# A nanobody against an Ohtaekwangia receiver domain

The target was a response regulator receiver domain-containing protein from Ohtaekwangia, or possibly one domain of it. The site spanned helices, strands and loops in its C-terminal half, together with strand residues from earlier in the chain.

Target sequence: MSLRVLIVDDDGVIVLLHKRIIMNSGLCSDPMVFSNGKTALEYLHAHVQEASRYLILLDINMPVMNGWEFLDSIKSTSLAMQVKVIVISSSINSSDREKAGQYTEVINYIEKPLKQDQLTGFSIS

Starting nanobody: EVQLVESGGGLVQTGDSLRLSCAASGSIGSLNIMAWFRQAPGKQRELVARVFSSGVTVYADFAKVRFTISRDTAKQTVYLQMSSLRPEDTAVYYCAVIELFDAYWGQGTQVTVSS

Predicted structure:
């Protein structure tokens, strides 16, 4: 089973950094990039029948569709079984951390930028 | 393969404190959640608390004030500090490690709180 990684963030500098960190970690050799939640969600729906598994690095504060709206859209659909999310935030906020924890698909909450040492112990087959 | 061993359970009195420990053996990647669940007789297993690898903690409403989850990454160990224990906290407490789409469970440790 292959893991696909999606970087959902509208900051080009952050995207480049996170893409390199993901590739260096061994999680994924070619992470996909989406600049907003709407286009990422459209991609996931269009590919739901492929039975793929996704790790999504999700920026909360985005135009068009923010990260909370993205999470709400996933949790009521069959996509919830295919997705794990790392919430990436530019600020430390206890209410946002508590909110992120209420989503079962969320496996981490990290202040951006992501650091290389936060993604270790993986190998790509 | 990941195996989990809980310890620290026992019989205590109302108002006492108790610290549970759970050590994980085997290799665990950095994207893991360590958690405590509990199951009282005749009840469904319920989440008590979980802690992300970043250190962010999430608690069930009943646990927010009286319980504290923590982890020691070097020892691959998660702790649950329980304070002001009440008879309704009587349950088997289970440790869990969730790694992306896989979950591993311990055998459980009994906590009994007498009045």
């Amino acid at each position: 089973m292959s893991l696909r990684v999606l970087i959902v963030d509208d900051d080009g500098v952050i995207v480049l950094l996170h893409k390199r960190i993901i590739m260096n970690s061994g999680l994924c050799s070619d992470p996909m990039v989406f600049s907003n939640g709407k286009t990422a969600l459209e991609y996931l729906h269009a590919h739901v029948q492929e039975a793929s598994r996704y790790l999504i690095l999700l920026d909360i504060n985005m135009p068009v569709m923010n990260g909370w709206e993205f999470l709400d859209s996933i949790k009521s659909t069959s996509l919830a079984m295919q997705v794990k999310v790392i919430v990436i935030s530019s600020s430390i906020n206890s209410s946002d951390r508590e909110k992120a924890g209420q989503y079962t698909e969320v496996i981490n909450y990290i202040e951006k930028p992501l650091k290389q040492d936060q993604l270790t112990g993986f190998s790509i087959s | 393969e990941v195996q989990l061993v809980e310890s620290g359970g026992g019989l205590v009195q109302t108002g006492d404190s108790l610290r549970l420990s759970c050590a994980a053996s085997g290799s665990i990647g950095s994207l893991n959640i360590m958690a405590w669940f509990r199951q009282a007789p005749g009840k469904q297993r319920e989440l008590v608390a979980r802690v992300f690898s970043s250190g962010v903690t999430v608690y069930a409403d009943f646990a927010k004030v009286r319980f504290t989850i923590s982890r020691d990454t070097a020892k691959q160990t998660v702790y649950l500090q329980m304070s002001s224990l009440r008879p309704e906290d009587t349950a088997v407490y289970y440790c869990a490690v969730i790694e992306l789409f896989d979950a591993y469970w311990g055998q459980g440790t009994q906590v009994t709180v007498s009045s």

Nothing here was measured: the structures were computed, and each outcome reflects how a structure prediction model scored the variant's interface. Residues are numbered sequentially along each chain, without an antibody numbering scheme.

At the start, the nanobody's CDR1 lay against target I107 and the C-terminal segment around T120, CDR2 covered the stretch from R97 to Y109, and CDR3 reached R53, L55 and Q82 to K84. Each trial made substitutions in the best nanobody so far, called the baseline.

## The CDR2 and CDR3 patches

Trial 1 combined F52H with L100I and came out far behind in the prediction. Binder F52 had packed against target G101, V106, I107 and N108, whereas histidine touched only I107, hydrogen-bonding to its backbone. Binder I100 kept target L55 and added K84, I107 and F122. The smaller, more polar ring may have covered its patch poorly, though neither substitution was tested alone.

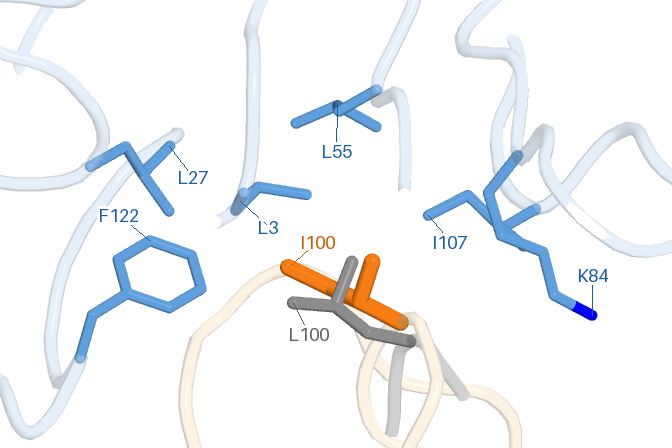
L100I near target L55, K84, I107 and F122, with the old side chain gray, the new one orange and target residues blue. Only one of the repeated predictions is pictured each time, with dashes for its possible hydrogen bonds; the text counts only contacts that most of the models share.

In trial 2, V58H left the score essentially level. Histidine kept valine's contact with target G101 and extended to Q102. There was evidently room for a ring beside this helix, but the baseline stayed.

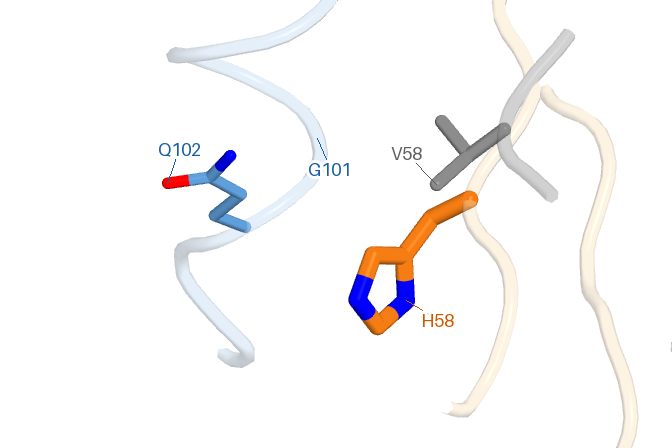
V58H beside target G101 and Q102.

L31V with F52R, trial 3, was predicted to impair binding severely. The model could not place this variant reliably, so only the old contacts offer clues. Binder L31 had rested on hydrophobic target I86, L119 and F122, which valine might struggle to reach, while arginine brought a charge to the partly nonpolar patch under position 52.

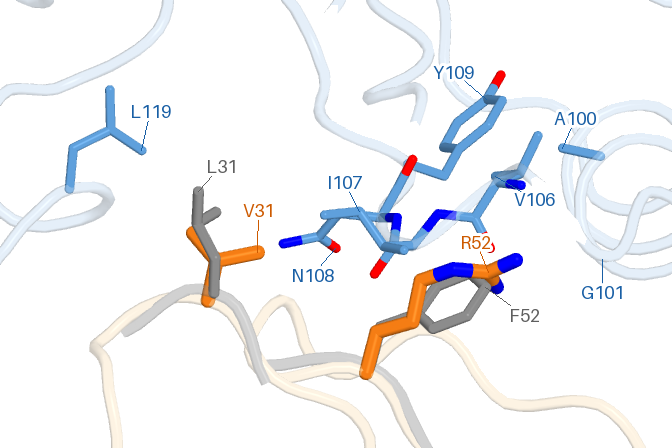
L31V and F52R, laid onto the baseline's pose, near target V106, I107, N108 and L119.

Trial 4, F101Y, made no appreciable difference to the prediction and was not kept. Tyrosine retained the packing on target R53, Q82, V83 and K84, added Y54, and hydrogen-bonded to the backbone of all but R53. A polar group must give up water to form such bonds, which may explain the lack of net gain.

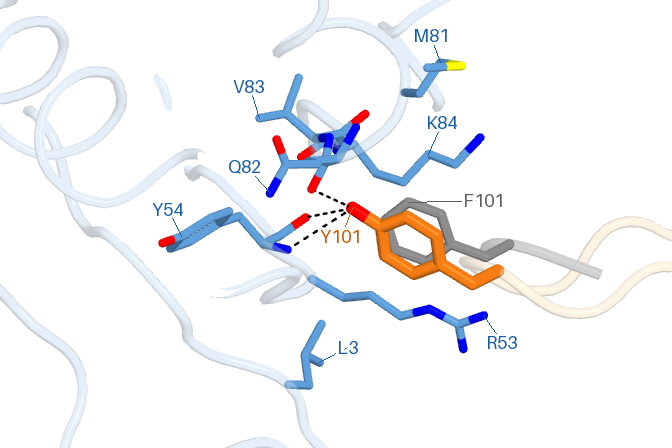
F101Y among target R53, Y54, Q82, V83 and K84.

## CDR1 and the target's C-terminal segment

Trial 5 introduced G29R, S30R and R50A, and was greatly inferior by the score. No dependable pose emerged. Binder S30 had hydrogen-bonded to the backbone of target Q118 and T120, and binder R50 to that of G101, while G29 only grazed the target. Replacing both hydrogen-bonding side chains and crowding CDR1 with arginines could each have hurt.

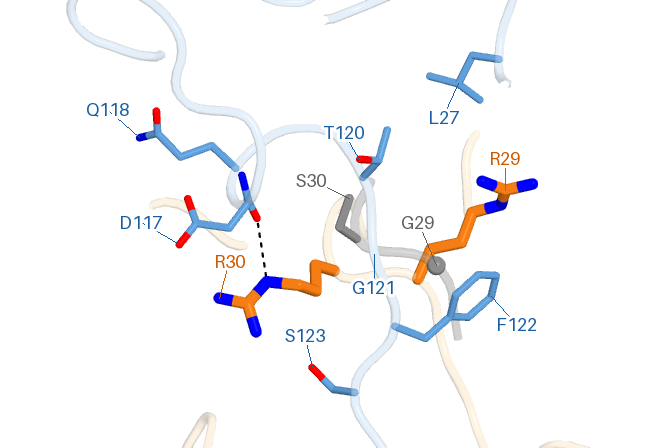
S30R and G29R near target Q118, T120 and G121.

L31S alone, in trial 6, fell far behind in the prediction. Serine still touched target F122 but lost I86 and L119. New hydrogen bonds, from serine to target N108 and from binder D102 to target S125, did not compensate. This single substitution suggested that position 31 needed a sizeable nonpolar side chain.

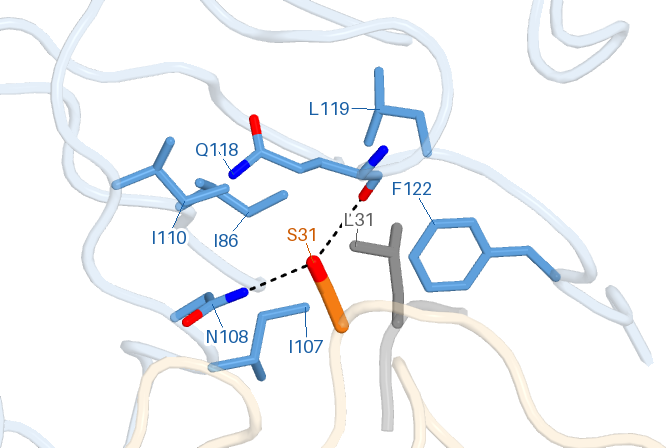
L31S near target I86, N108, L119 and F122.

For trial 7, L31P and F101L, predicted binding was much impaired. Proline touched only target N108, and binder L101 traded the old packing for S123 and I124, with a backbone hydrogen bond to R53. CDR3 gained backbone bonds to target K84, but binder S30 and S53 lost bonds to T120 and N108. Two hydrophobic anchors had apparently been displaced together.

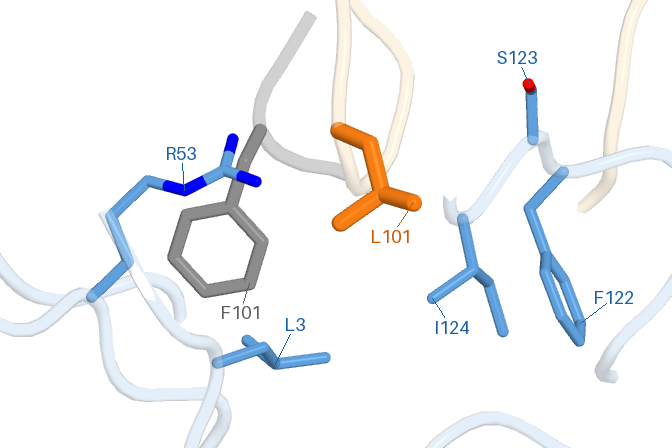
F101L near target R53, S123 and I124, with the old binder laid onto the new pose.

Trial 8 made G29Y, L31S and S53P, and proved far inferior by the score. Its pose was too uncertain to interpret. L31S had already been costly alone, so little could be learned about the tyrosine, or about proline's removal of the hydroxyl that bonded to target N108.

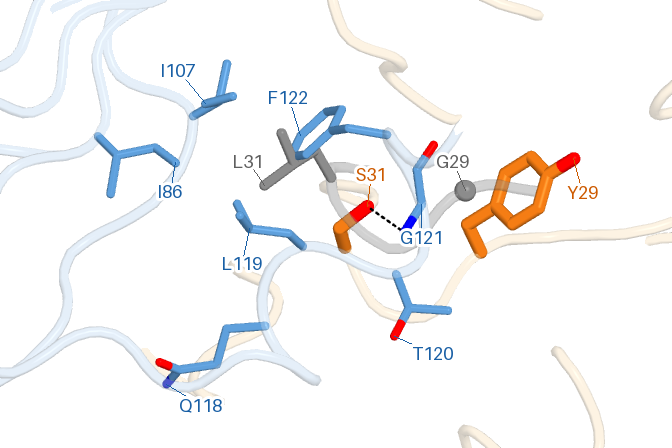
L31S and G29Y near target I86, L119, T120 and F122.

With I33V, trial 9 came out ahead in the prediction and became the baseline. Valine packed on target I107 as isoleucine had, and binder R50 gained a hydrogen bond to the backbone of target V106. Removing one carbon may have let the neighbouring CDR2 settle closer.

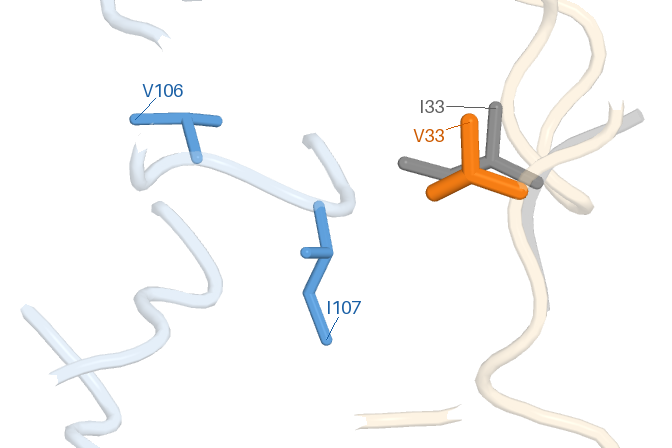
I33V beside target V106 and I107.

Trial 10 paired S30H with the reversal V33I, and dropped far behind in the prediction. Histidine still bonded to target T120, but its other backbone partner moved from Q118 to D117. Binder R50 lost its bond to target V106, consistent with trial 9. The reversal probably accounted for part of the loss, leaving histidine's share unclear.

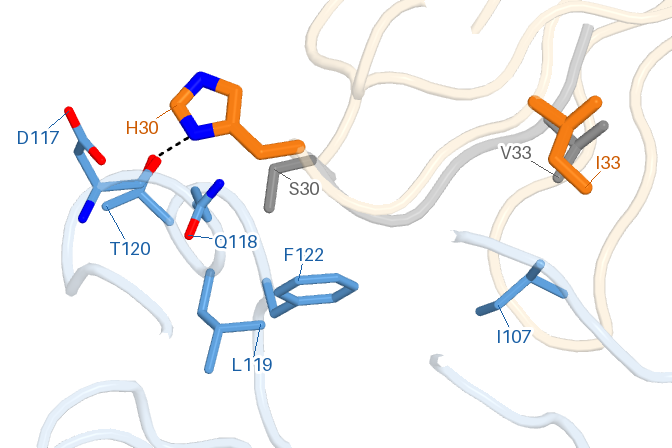
S30H and V33I near target I107, D117, Q118 and T120.

S30G, L31I and F101I, tested in trial 11, were predicted to impair binding greatly. No trustworthy pose was found. Glycine removed the hydroxyl facing the target's C-terminal backbone, and isoleucine, which branches close to the main chain, may have fitted poorly at either hydrophobic anchor.

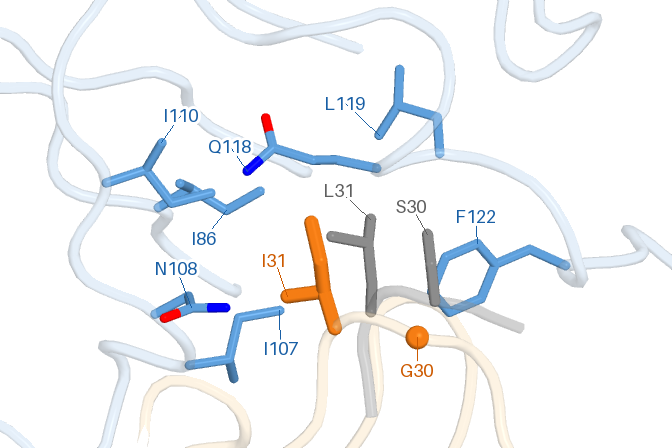
L31I and S30G near target I86, Q118, L119 and F122.

## The surfaces under CDR2 and CDR1

In trial 12, F52M, S53V and V58F together were superior by the score, and all were carried forward. Methionine kept target V106, I107 and N108 but left G101, while binder F58 covered G101 and Q102. Valine gave up serine's hydrogen bond to target N108. Binder S54 gained a backbone bond to target R97 and lost one to Y109, and binder R50 lost bonds to Y103 and V106. Better nonpolar fit may have outweighed the lost bonds, but no single substitution could be credited.

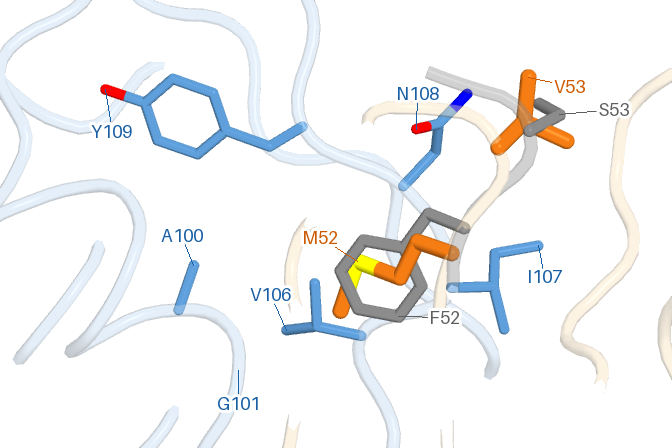
F52M and S53V near target V106, I107 and N108.

Trial 13, S30D with L31K, finished far behind in the prediction. The pose shifted and aspartate made no lasting contact. Lysine left target I86 and L119 to lie along Q118, G121 and F122, bonding to the T120 backbone. Charges seemed ill-suited here: aspartate normally cannot donate a hydrogen bond as serine does, and lysine's charged tip resists burial.

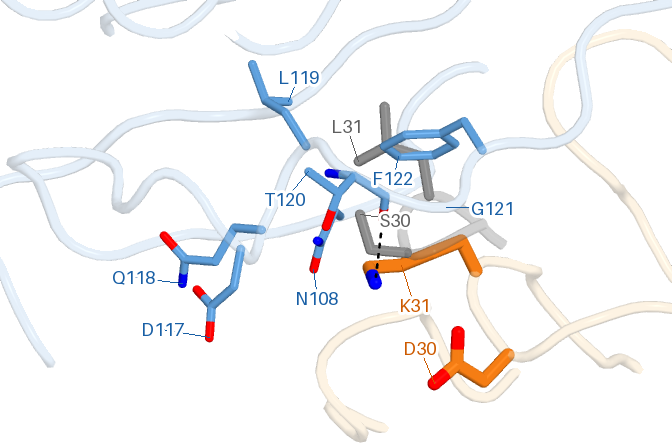
L31K and S30D near target Q118, T120, G121 and F122.

## CDR3 and the region around target K84

Trial 14 brought E99I and F101W, which were predicted to improve binding and entered the baseline. Tryptophan kept phenylalanine's packing on target L3, R53, Y54 and Q82 to K84, and added a hydrogen bond to the M81 backbone. Binder L100 engaged target K84, and binder L31 moved from I86 and L119 toward I107. Tryptophan's broad ring and NH donor offer a plausible explanation. Binder I99 made no consistent contact, but removing glutamate's charge might also have mattered.

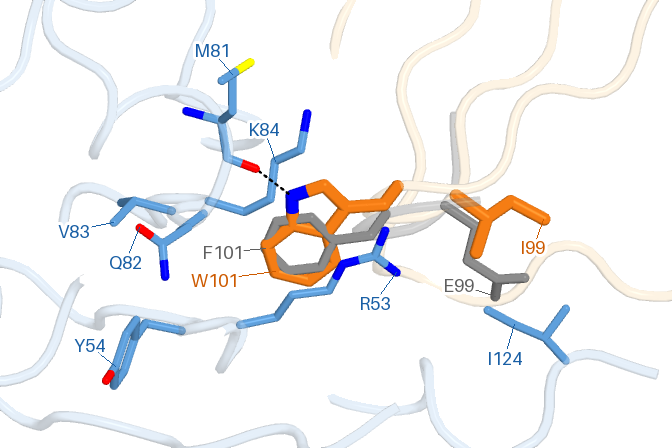
F101W and E99I near target R53, Y54, M81 and K84.

G29K with L100I, trial 15, was inferior by the score. Lysine reached target G121 and F122. Binder I100 packed on K84 and F122 but lacked leucine's backbone bond to K84, and binder W101 lost its bond to M81. The altered branching may have unsettled CDR3, though lysine could share the responsibility.

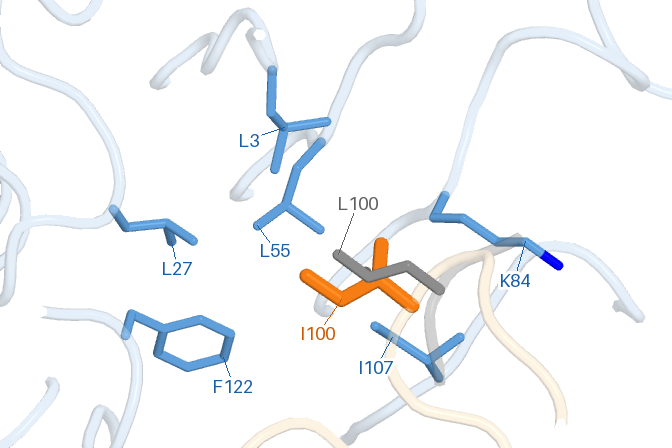
L100I near target K84 and F122.

Trial 16 restored three starting residues through M52F, V53S and W101F, and came out behind in the prediction. Binder F52 touched more of the target and S53 regained its bond to N108, but F101 lost target L3, Y54 and the M81 bond. At least one of the replaced residues evidently mattered, and a broader CDR2 footprint did not compensate.

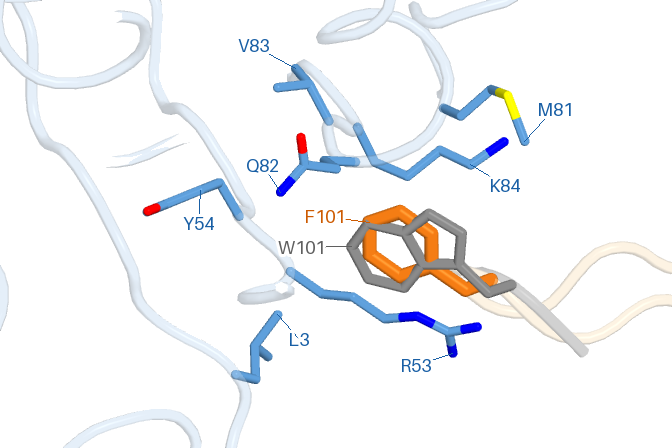
W101F near target L3, Y54, M81 and K84.

## The CDR1 and CDR2 flanks

Trial 17, L31M with N32D, scored about even with the baseline and was not adopted. Methionine kept target L27 and exchanged L55 and I107 for L119 and F122, while position 32 only brushed I107 either way. A long, flexible, nonpolar side chain could apparently stand in for leucine.

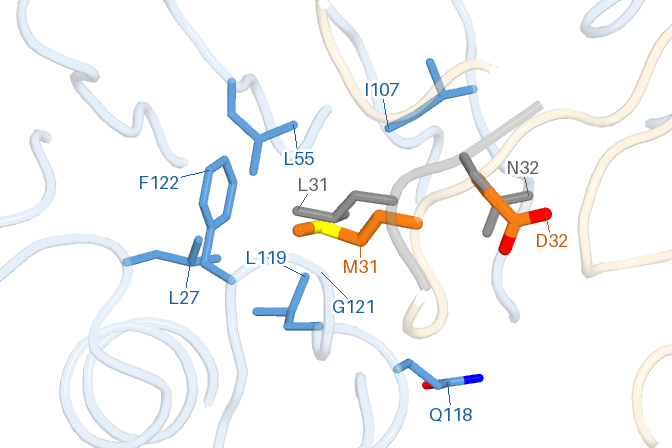
L31M and N32D near target L27, I107, L119 and F122.

In trial 18, I28V, V56D and F58A were predicted to impair binding. Position 28 stayed clear of the target. Aspartate formed a salt bridge with target R97, but alanine scarcely reached G101 and Q102, and binder S54 lost backbone bonds to R97 and N108. The salt bridge may have been too little to repay those losses.

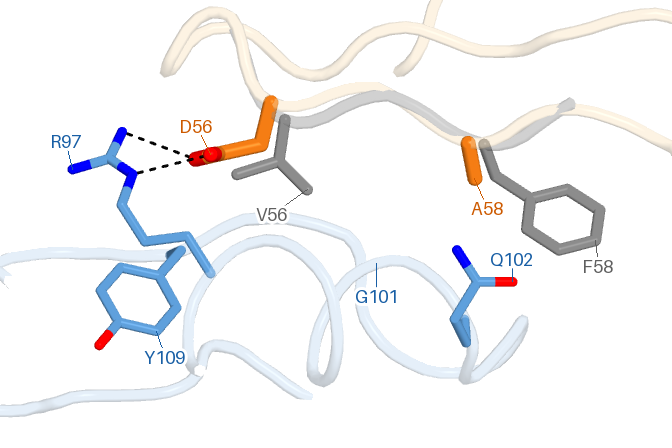
V56D and F58A near target R97, G101 and Q102.

## The whole interface

The best design came from trial 14 and carried I33V, F52M, S53V, V58F, E99I and F101W. It was far superior to the start by the score, with a confidently modelled interface.

Final nanobody: EVQLVESGGGLVQTGDSLRLSCAASGSIGSLNVMAWFRQAPGKQRELVARVMVSGVTFYADFAKVRFTISRDTAKQTVYLQMSSLRPEDTAVYYCAVIILWDAYWGQGTQVTVSS

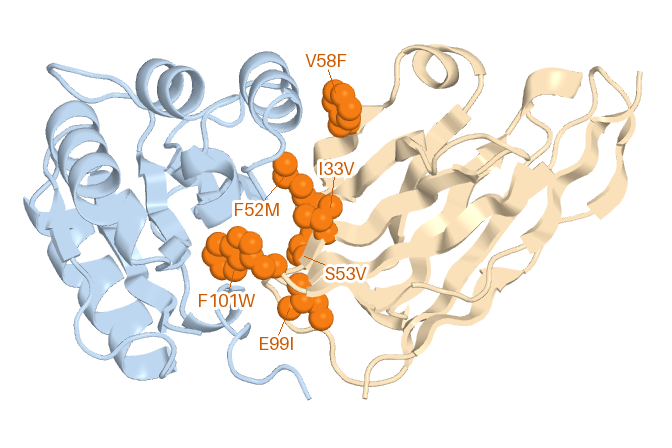
The final complex, with the target pale blue, the binder pale orange and side chains that differ from the start as orange spheres.

The predictions favored nonpolar anchors supported by hydrogen bonds to the target's backbone. Binder position 31 did best with leucine or methionine against the hydrophobic patch around target L27, L55, I107 and L119. Position 101 suited a large aromatic across target R53, Y54 and Q82 to K84, with tryptophan in the best design and leucine beside it at 100. Valine was preferred to isoleucine at 33, against target I107. In CDR2, the favored combination had methionine at 52 over target V106 to N108, valine at 53 and phenylalanine at 58 over G101 and Q102. Binder S30, R50 and S54 supplied hydrogen bonds.

The predictions argued against short, polar or charged residues at 31. They also disfavored replacing S30, putting histidine or arginine at 52, isoleucine at 100 or an aliphatic residue at 101, although these were seen only in combinations. An added hydrogen bond or salt bridge was not, by itself, a sign of better predicted binding.